The target was a bacterial ferredoxin, a member of a family of small iron–sulfur proteins.

Target sequence: MPDAVSLDLRQAQRSKAEAIGVPATRRHIFLCCDQARPKCCDRDRSIAAWDYLKARLLALGLADQGGVARTKANCLRICAGGPIALVYPEGVWYGACDPPVLEQIIQQHLIGGQVVHAHAIAVQPLTGSDAQCTV

Starting binder, a 63-residue minibinder: MRFEFSDSTTEREVYEMMADYMAERYAENGGEWDESLSEEVAAAKAEFYAFAEKNGFDLELDQ

Folding the sequences together gives this model.
């Protein structure tokens, strides 16, 4: 067992995970944003996209306990035609993710479960359960 | 003036105001980003978060 300080830290980490809705997560969207050396698109463009995504997920009650996790990623390695978004577990990579495209992703994919094919670069699901990872 | 808060405004509604603003501005710009739109949105964002903070909302600017 870790010492008391380590246990206090782990409890704080788990409390934060609960607060941001990790156990309730059904889909996770990653968006390339705020790159120090912008490659996928202009830095300000990606920041605007992130601000919209965050505000919209919160407005719709999808954030935190609403089943949609979000992560601001420095780079998703597709370095053109950004902002680039990636949604798991369906494994869909999206390009040109300004607010209008993000709204389609939110409504059709994050809520409706349907891939937005017009903006999809690639689809590689991370589905399956050959191994369980439980606590 | 573009953001109107009342005693009954919820945090969710505050985020909705910003999201609606951005959606409208992009639609008026043909759905496309450009530097002029970017400057306008950045200025509105700064105004929005400052106003929300003064009205007791912690919007976590960096997350």
């Amino acid at each position: 067992m870790p010492d008391a300080v380590s246990l206090d830290l782990r409890q704080a980490q788990r409390s934060k995970a609960e607060a941001i809705g990790v156990p309730a997560t059904r889909r996770h969207i990653f968006l390339c944003c705020d790159q120090a050396r912008p490659k996928c698109c202009d830095r300000d463009r990606s920041i605007a996209a992130w601000d919209y995504l965050k505000a919209r997920l919160l407005a719709l009650g999808l954030a935190d306990q609403g089943g949609v996790a979000r992560t601001k990623a420095n780079c998703l390695r597709i370095c053109a035609g950004g902002p680039i978004a990636l949604v798991y577990p369906e494994g869909v990579w999206y390009g040109a993710c300004d607010p209008p495209v993000l709204e389609q992703i939110i409504q059709q994919h994050l809520i409706g479960g349907q891939v937005v094919h017009a903006h999809a670069i690639a689809v590689q699901p991370l589905t399956g359960s050959d191994a369980q990872c439980t606590v | 003036m573009r953001f109107e808060f009342s005693d009954s405004t919820t945090e969710r509604e505050v985020y909705e105001m910003m999201a609606d603003y951005m959606a409208e501005r992009y639609a008026e710009n043909g759905g496309e980003w450009d530097e002029s739109l970017s400057e306008e949105v950045a200025a509105a964002k700064a105004e929005f978060y400052a106003f929300a903070e003064k009205n007791g909302f912690d919007l976590e600017l960096d997350q």

The site centred on a target helix running roughly from Asp44 to Leu60, with Asp98, Pro99 and Pro100 to one side and Arg70 and Lys72, in a strand, to the other. The starting binder met it with two helices, a loop and its C-terminal tail. All structures and binding outcomes here were computed, and none was measured. Each step made one or two replacements in the parent, meaning the best design up to that point.

## Step 1: R12L and G31D

Together, R12L and G31D were predicted to impair binding. Leucine, in the binder's first helix, still rested on target Ala59 as Arg12 had. In the loop, Asp31 pressed against target Pro100, which Gly31 had only grazed. Losing glycine's flexibility or setting a charge beside a proline ring might have been costly, but neither replacement could be blamed alone. The starting design remained the parent.

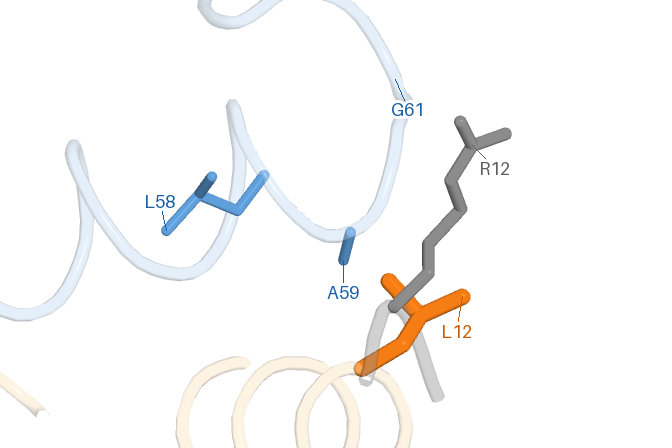
R12L beside target Leu58, Ala59 and Gly61, with the old side chain in gray, the new one in orange and the target's residues in blue. In every panel, a dashed line is a polar contact in that particular model; the text goes by what most predictions agree on, which may be fewer bonds.

## Step 2: Y26F

Removing a hydroxyl from the first helix with Y26F was predicted to impair binding. Tyr26 had lain against target Pro99 and Pro100, and phenylalanine kept those contacts while also reaching Asp98. Elsewhere, binder Ala19 lost target Ala55, and binder Trp33 traded target Asp42 for Ala48. The contacts offered no clear cause for the decline, and tyrosine stayed.

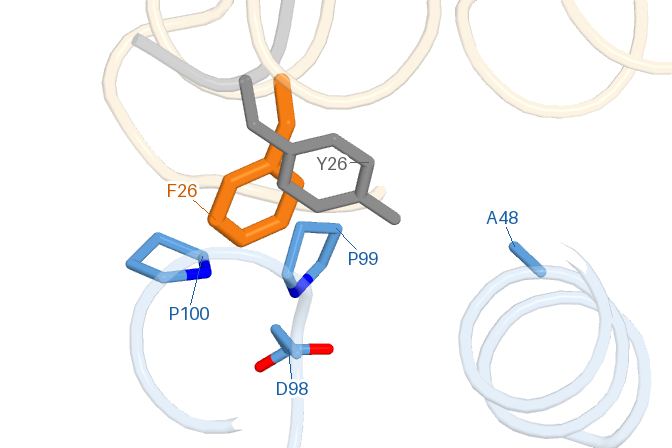
Y26F with target Ala48, Asp98, Pro99 and Pro100.

## Step 3: E4D

E4D, which shortened an acidic side chain near the binder's N-terminus, was predicted to weaken binding. Neither residue made steady contact with the target. Binder Trp33 again moved from target Asp42 to Ala48, but nothing at the replaced position explained the result. The parent kept Glu4.

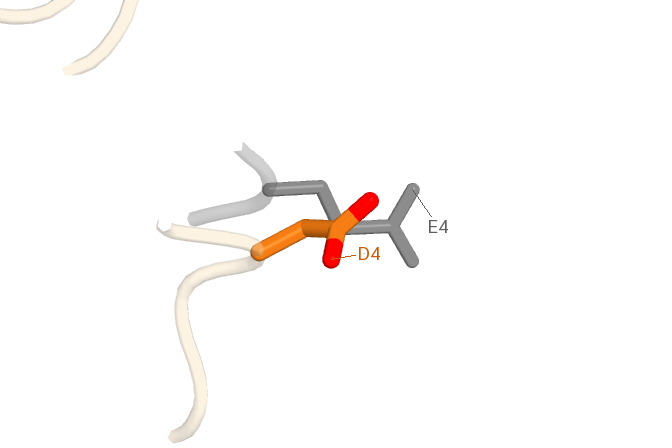
E4D, with no target residue near enough to be drawn.

## Step 4: E16I

With E16I, predicted binding was essentially unchanged. Glutamate and isoleucine both sat against target Ala59 from the binder's first helix. The small methyl group of that alanine apparently accepted either partner, and a more hydrophobic one earned nothing. The replacement was not carried forward.

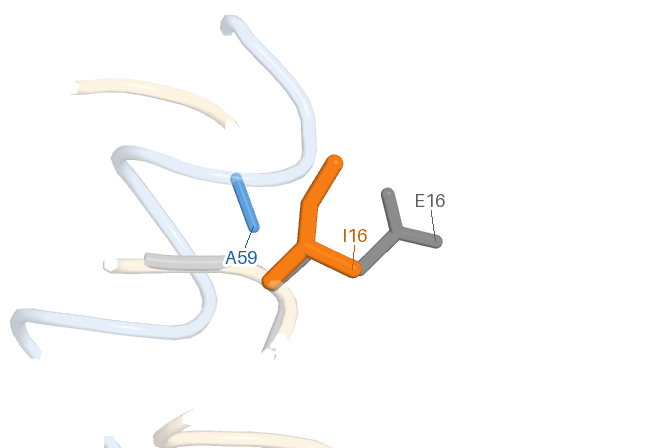
E16I next to target Ala59.

## Step 5: M22V and W33K

The combination of M22V and W33K was predicted to impair binding severely. In the parent, Met22 reached from the first helix to target Ala48, Asp51 and Tyr52, while Trp33 in the loop covered target Asp42 and Arg45. The variant could not be placed reliably on the target, so its contacts were unknown. Valine lacks methionine's reach and lysine lacks tryptophan's broad face, so lost packing was a plausible cause, though the share of each was unclear. Both were discarded.

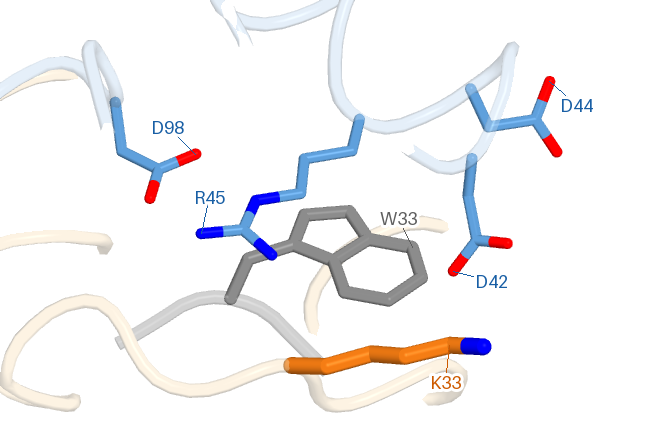
W33K, with the variant laid onto the parent's pose, near target Asp42, Asp44, Arg45 and Asp98.

## Step 6: A19I and E60Q

A large loss of predicted binding followed A19I and E60Q. In the first helix, isoleucine kept Ala19's contacts with target Ala55 and Arg56 and added Tyr52. In the tail, Gln60 lost the backbone hydrogen bond that Glu60 had made to target Lys54.

The neighbours shifted too: binder Tyr15, Met22 and Tyr26 lost target Ala59, Asp51 and Pro99, respectively. This suggested that a branched side chain had wedged the helices apart, although the tail replacement could also have contributed. The parent stood.

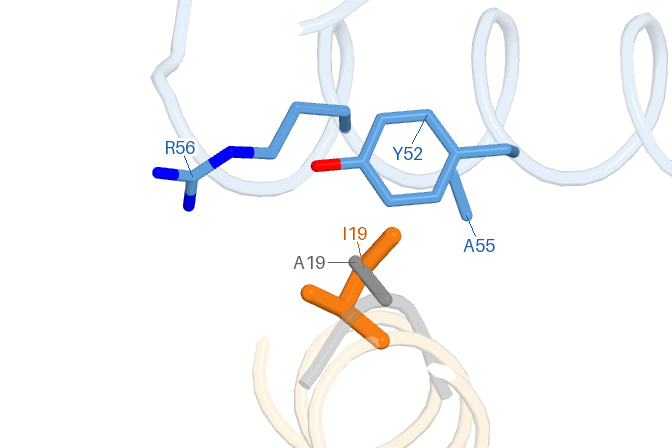
A19I against target Tyr52, Ala55 and Arg56.

## Step 7: V41W

V41W, in the binder's second helix, was predicted to improve binding. Valine had made no steady contact with the target, whereas tryptophan both packed against target Asp51 and hydrogen-bonded to it. The indole ring is long enough to bridge such a gap and carries an NH suited to a carboxylate, which probably accounted for the gain.

Binder Lys45 gave up its packing on that aspartate, while binder Leu61 gained a backbone hydrogen bond to target Trp50 and binder Ser38 reached target Asp44. This variant became the parent.

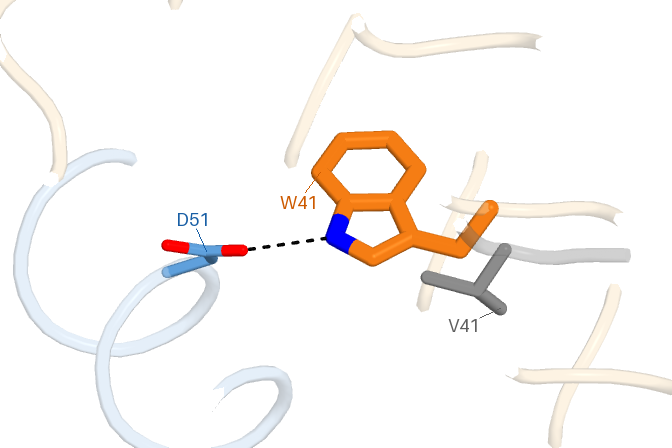
V41W beside target Asp51.

## Step 8: Y26F and E35S

Pairing Y26F with E35S made no appreciable difference to predicted binding. In this parent, Tyr26 already lay across target Asp98, Pro99 and Pro100, and phenylalanine did the same. Position 35, in the second helix, stayed clear of the target as either glutamate or serine. Neither replacement was kept.

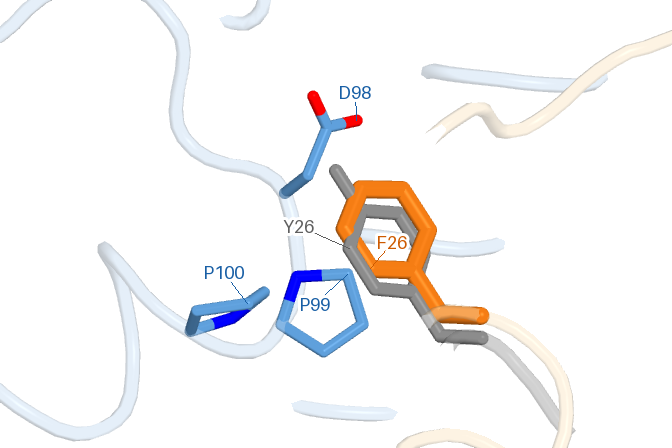
Y26F against target Asp98, Pro99 and Pro100.

## Step 9: L61R and Q63N

The tail replacements L61R and Q63N were predicted to improve binding. Leu61 had touched target Asp51 and made a backbone hydrogen bond to Trp50, but Arg61 had no steady contact. Asn63 retained Gln63's backbone hydrogen bond to target Arg70 and also settled against Trp50 and Lys72.

Between the two, binder Asp62 gained a salt bridge to target Lys16, while binder Glu60 lost its backbone bond to Lys54. The tail seemed to have found a better fit, with its acidic residue facing basic groups on the target. Credit belonged to the pair, and both joined Trp41 in the new parent.

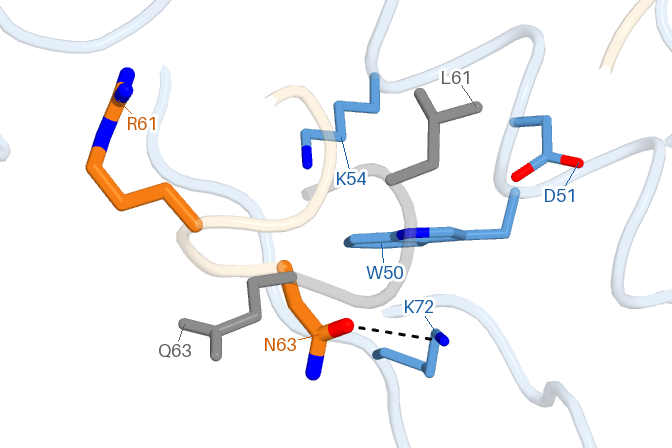
Q63N and L61R with target Trp50, Asp51, Lys54 and Lys72.

## Step 10: A23P

A23P was predicted to impair binding sharply. Proline packed on target Tyr52, which Ala23 had only brushed, but binder Arg12 lost target Ala59, binder Ala19 lost Tyr52, and binder Asp62 lost a salt bridge to Arg70. Proline cannot donate the backbone hydrogen bond that a helix needs, so it probably distorted the first helix at a cost far above one added contact. Alanine was retained.

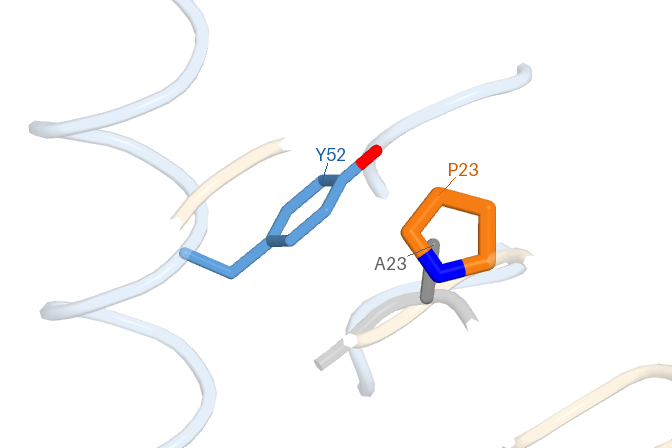
A23P next to target Tyr52.

## Step 11: Y26F

Made alone in this parent, Y26F left predicted binding about level. The ring covered target Asp98, Pro99 and Pro100 as before, although binder Trp41 lost its contact with target Ala48. The hydroxyl appeared dispensable here, so the penalty in step 2 may have depended on the rest of that design. With nothing gained, Tyr26 stayed.

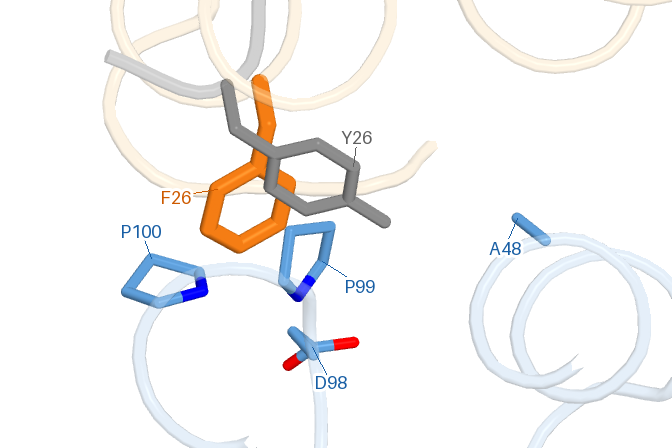
Y26F near target Ala48, Asp98, Pro99 and Pro100.

## Step 12: K45R and N63R

Introducing arginines with K45R and N63R was predicted to impair binding greatly. In the second helix, the binder's new Arg45 kept the salt bridge to target Asp51 but lacked the packing that Lys45 showed in this parent. Arg63 lost asparagine's contacts with target Trp50 and Lys72 and its backbone bond to Arg70, which it now scarcely reached.

Binder Asp62 also let go of target Lys16 and Lys54. A long cation may have been unwelcome among these basic residues, but the two effects were not separated. Neither replacement was adopted.

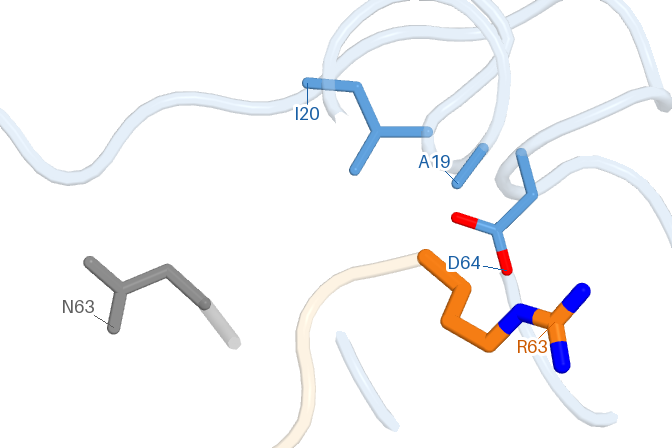
N63R, with the parent laid onto the new pose, near target Ala19, Ile20 and Asp64.

## Step 13: Y26K

Under Y26K, predicted binding fell steeply. Lysine still touched target Pro99 and Pro100 but lost Asp98, despite their opposite charges. Binder Trp33 left target Arg45 for the prolines, and binder Arg12 and Ala19 lost target Ala59 and Tyr52. Since phenylalanine had done much less harm, a flat aromatic ring against the prolines was probably what helped hold the first helix in place. The parent was unchanged.

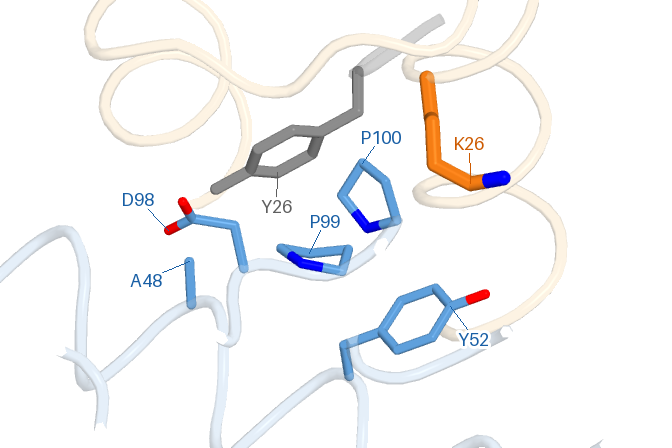
Y26K with target Ala48, Tyr52, Asp98, Pro99 and Pro100.

## Step 14: R12A

Trimming a first-helix side chain with R12A was predicted to impair binding. In this parent, Arg12 packed on target Ala59 and hydrogen-bonded to its backbone, near the end of the target helix where exposed carbonyls welcome a positive donor. Alanine could barely reach it. The tail loosened too, with binder Asp62 losing target Lys54 and Arg70, and binder Asn63 losing Trp50. Arginine, which seemed to secure this edge of the site, was kept.

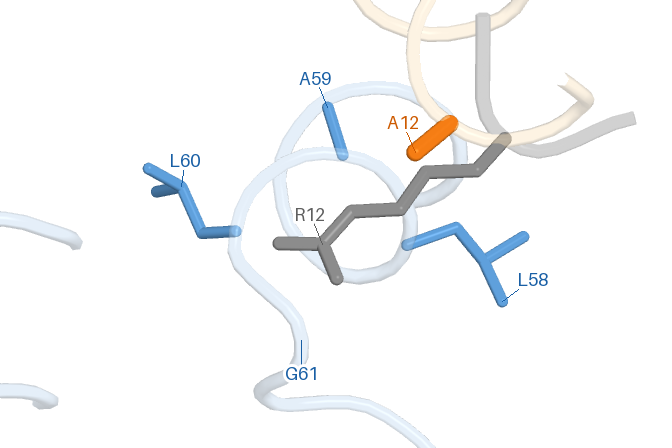
R12A beside target Leu58, Ala59, Leu60 and Gly61.

## Step 15: Y26F and E35S

Y26F and E35S, now combined with the altered tail, were predicted to bind about as well as the parent. Phenylalanine matched tyrosine's contacts with target Asp98, Pro99 and Pro100, and Ser35, like Glu35, had no steady partner. Binder Ala19 lost target Ala55 and binder Trp41 lost Ala48, with no evident cost. The pair was set aside.

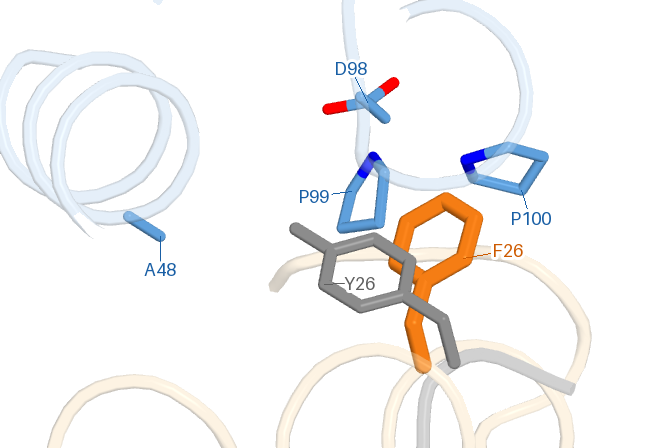
Y26F alongside target Ala48, Asp98, Pro99 and Pro100.

## Step 16: R12K and A19M

R12K with A19M was predicted to impair binding heavily. Lysine preserved the charge but lost arginine's hydrogen bond to target Ala59, only skimming that residue and Leu58. Methionine touched target Arg56 alone, where Ala19 had also nestled against Tyr52 and Ala55. Binder Tyr26 lost target Pro99, and binder Glu35 came close to the like-charged target Asp42.

As in step 6, a larger residue at position 19 accompanied a displaced first helix, but here too a second replacement clouded the cause. Both were rejected.

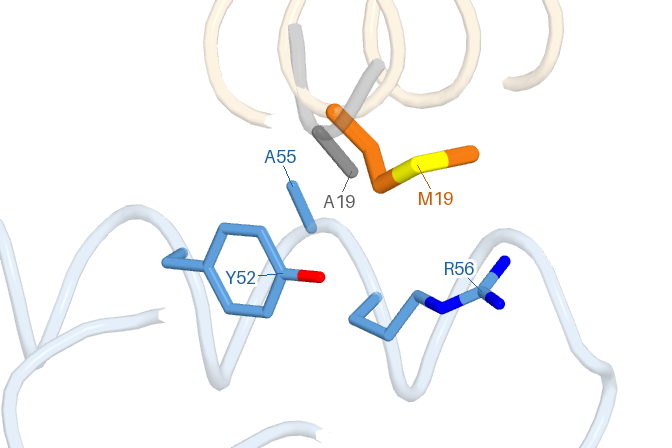
A19M near target Tyr52, Ala55 and Arg56.

## The resulting design

The best design came from step 9 and carried V41W, L61R and Q63N. It was predicted to bind far better than the starting design, with a confidently modelled interface.

Final sequence: MRFEFSDSTTEREVYEMMADYMAERYAENGGEWDESLSEEWAAAKAEFYAFAEKNGFDLERDN

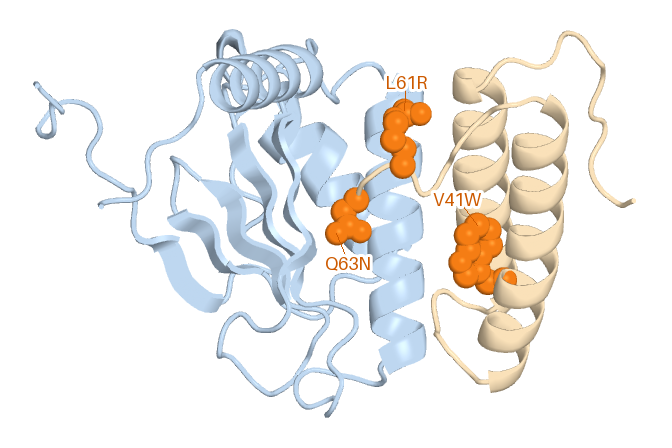
The whole final complex, with the target in pale blue, the binder in pale orange and the side chains that differ from the start as orange spheres.

## What this target wants

The predictions favored an intact first helix lying close along the target helix. On the binder, that meant Arg12 bonding to the backbone of target Ala59, a small Ala19 facing target Tyr52, Ala55 and Arg56, and an aromatic ring at position 26, with tyrosine the safer choice, over target Pro99 and Pro100. Binder Met22 and Trp33 supplied broad packing around target Ala48, though they were only tested together. Binder Tyr15 covered target Ala55 and Leu58 but was never varied.

In the second helix, the clearest predicted gain came from Trp41, which offered packing and a hydrogen bond to target Asp51 beside the salt bridge from binder Lys45. In the tail, the models favored Arg61 with Asn63, an arrangement that set binder Asp62 against target Lys16 and Arg70 and kept backbone bonds to target Lys54 and Arg70.

The predictions argued against proline at binder position 23, lysine at 26 and alanine at 12. On the weaker evidence of paired replacements, they also disfavored leucine or lysine at 12, bulk at 19 and arginines at 45 and 63. Isoleucine at 16 and serine at 35 appeared tolerated but brought no predicted benefit.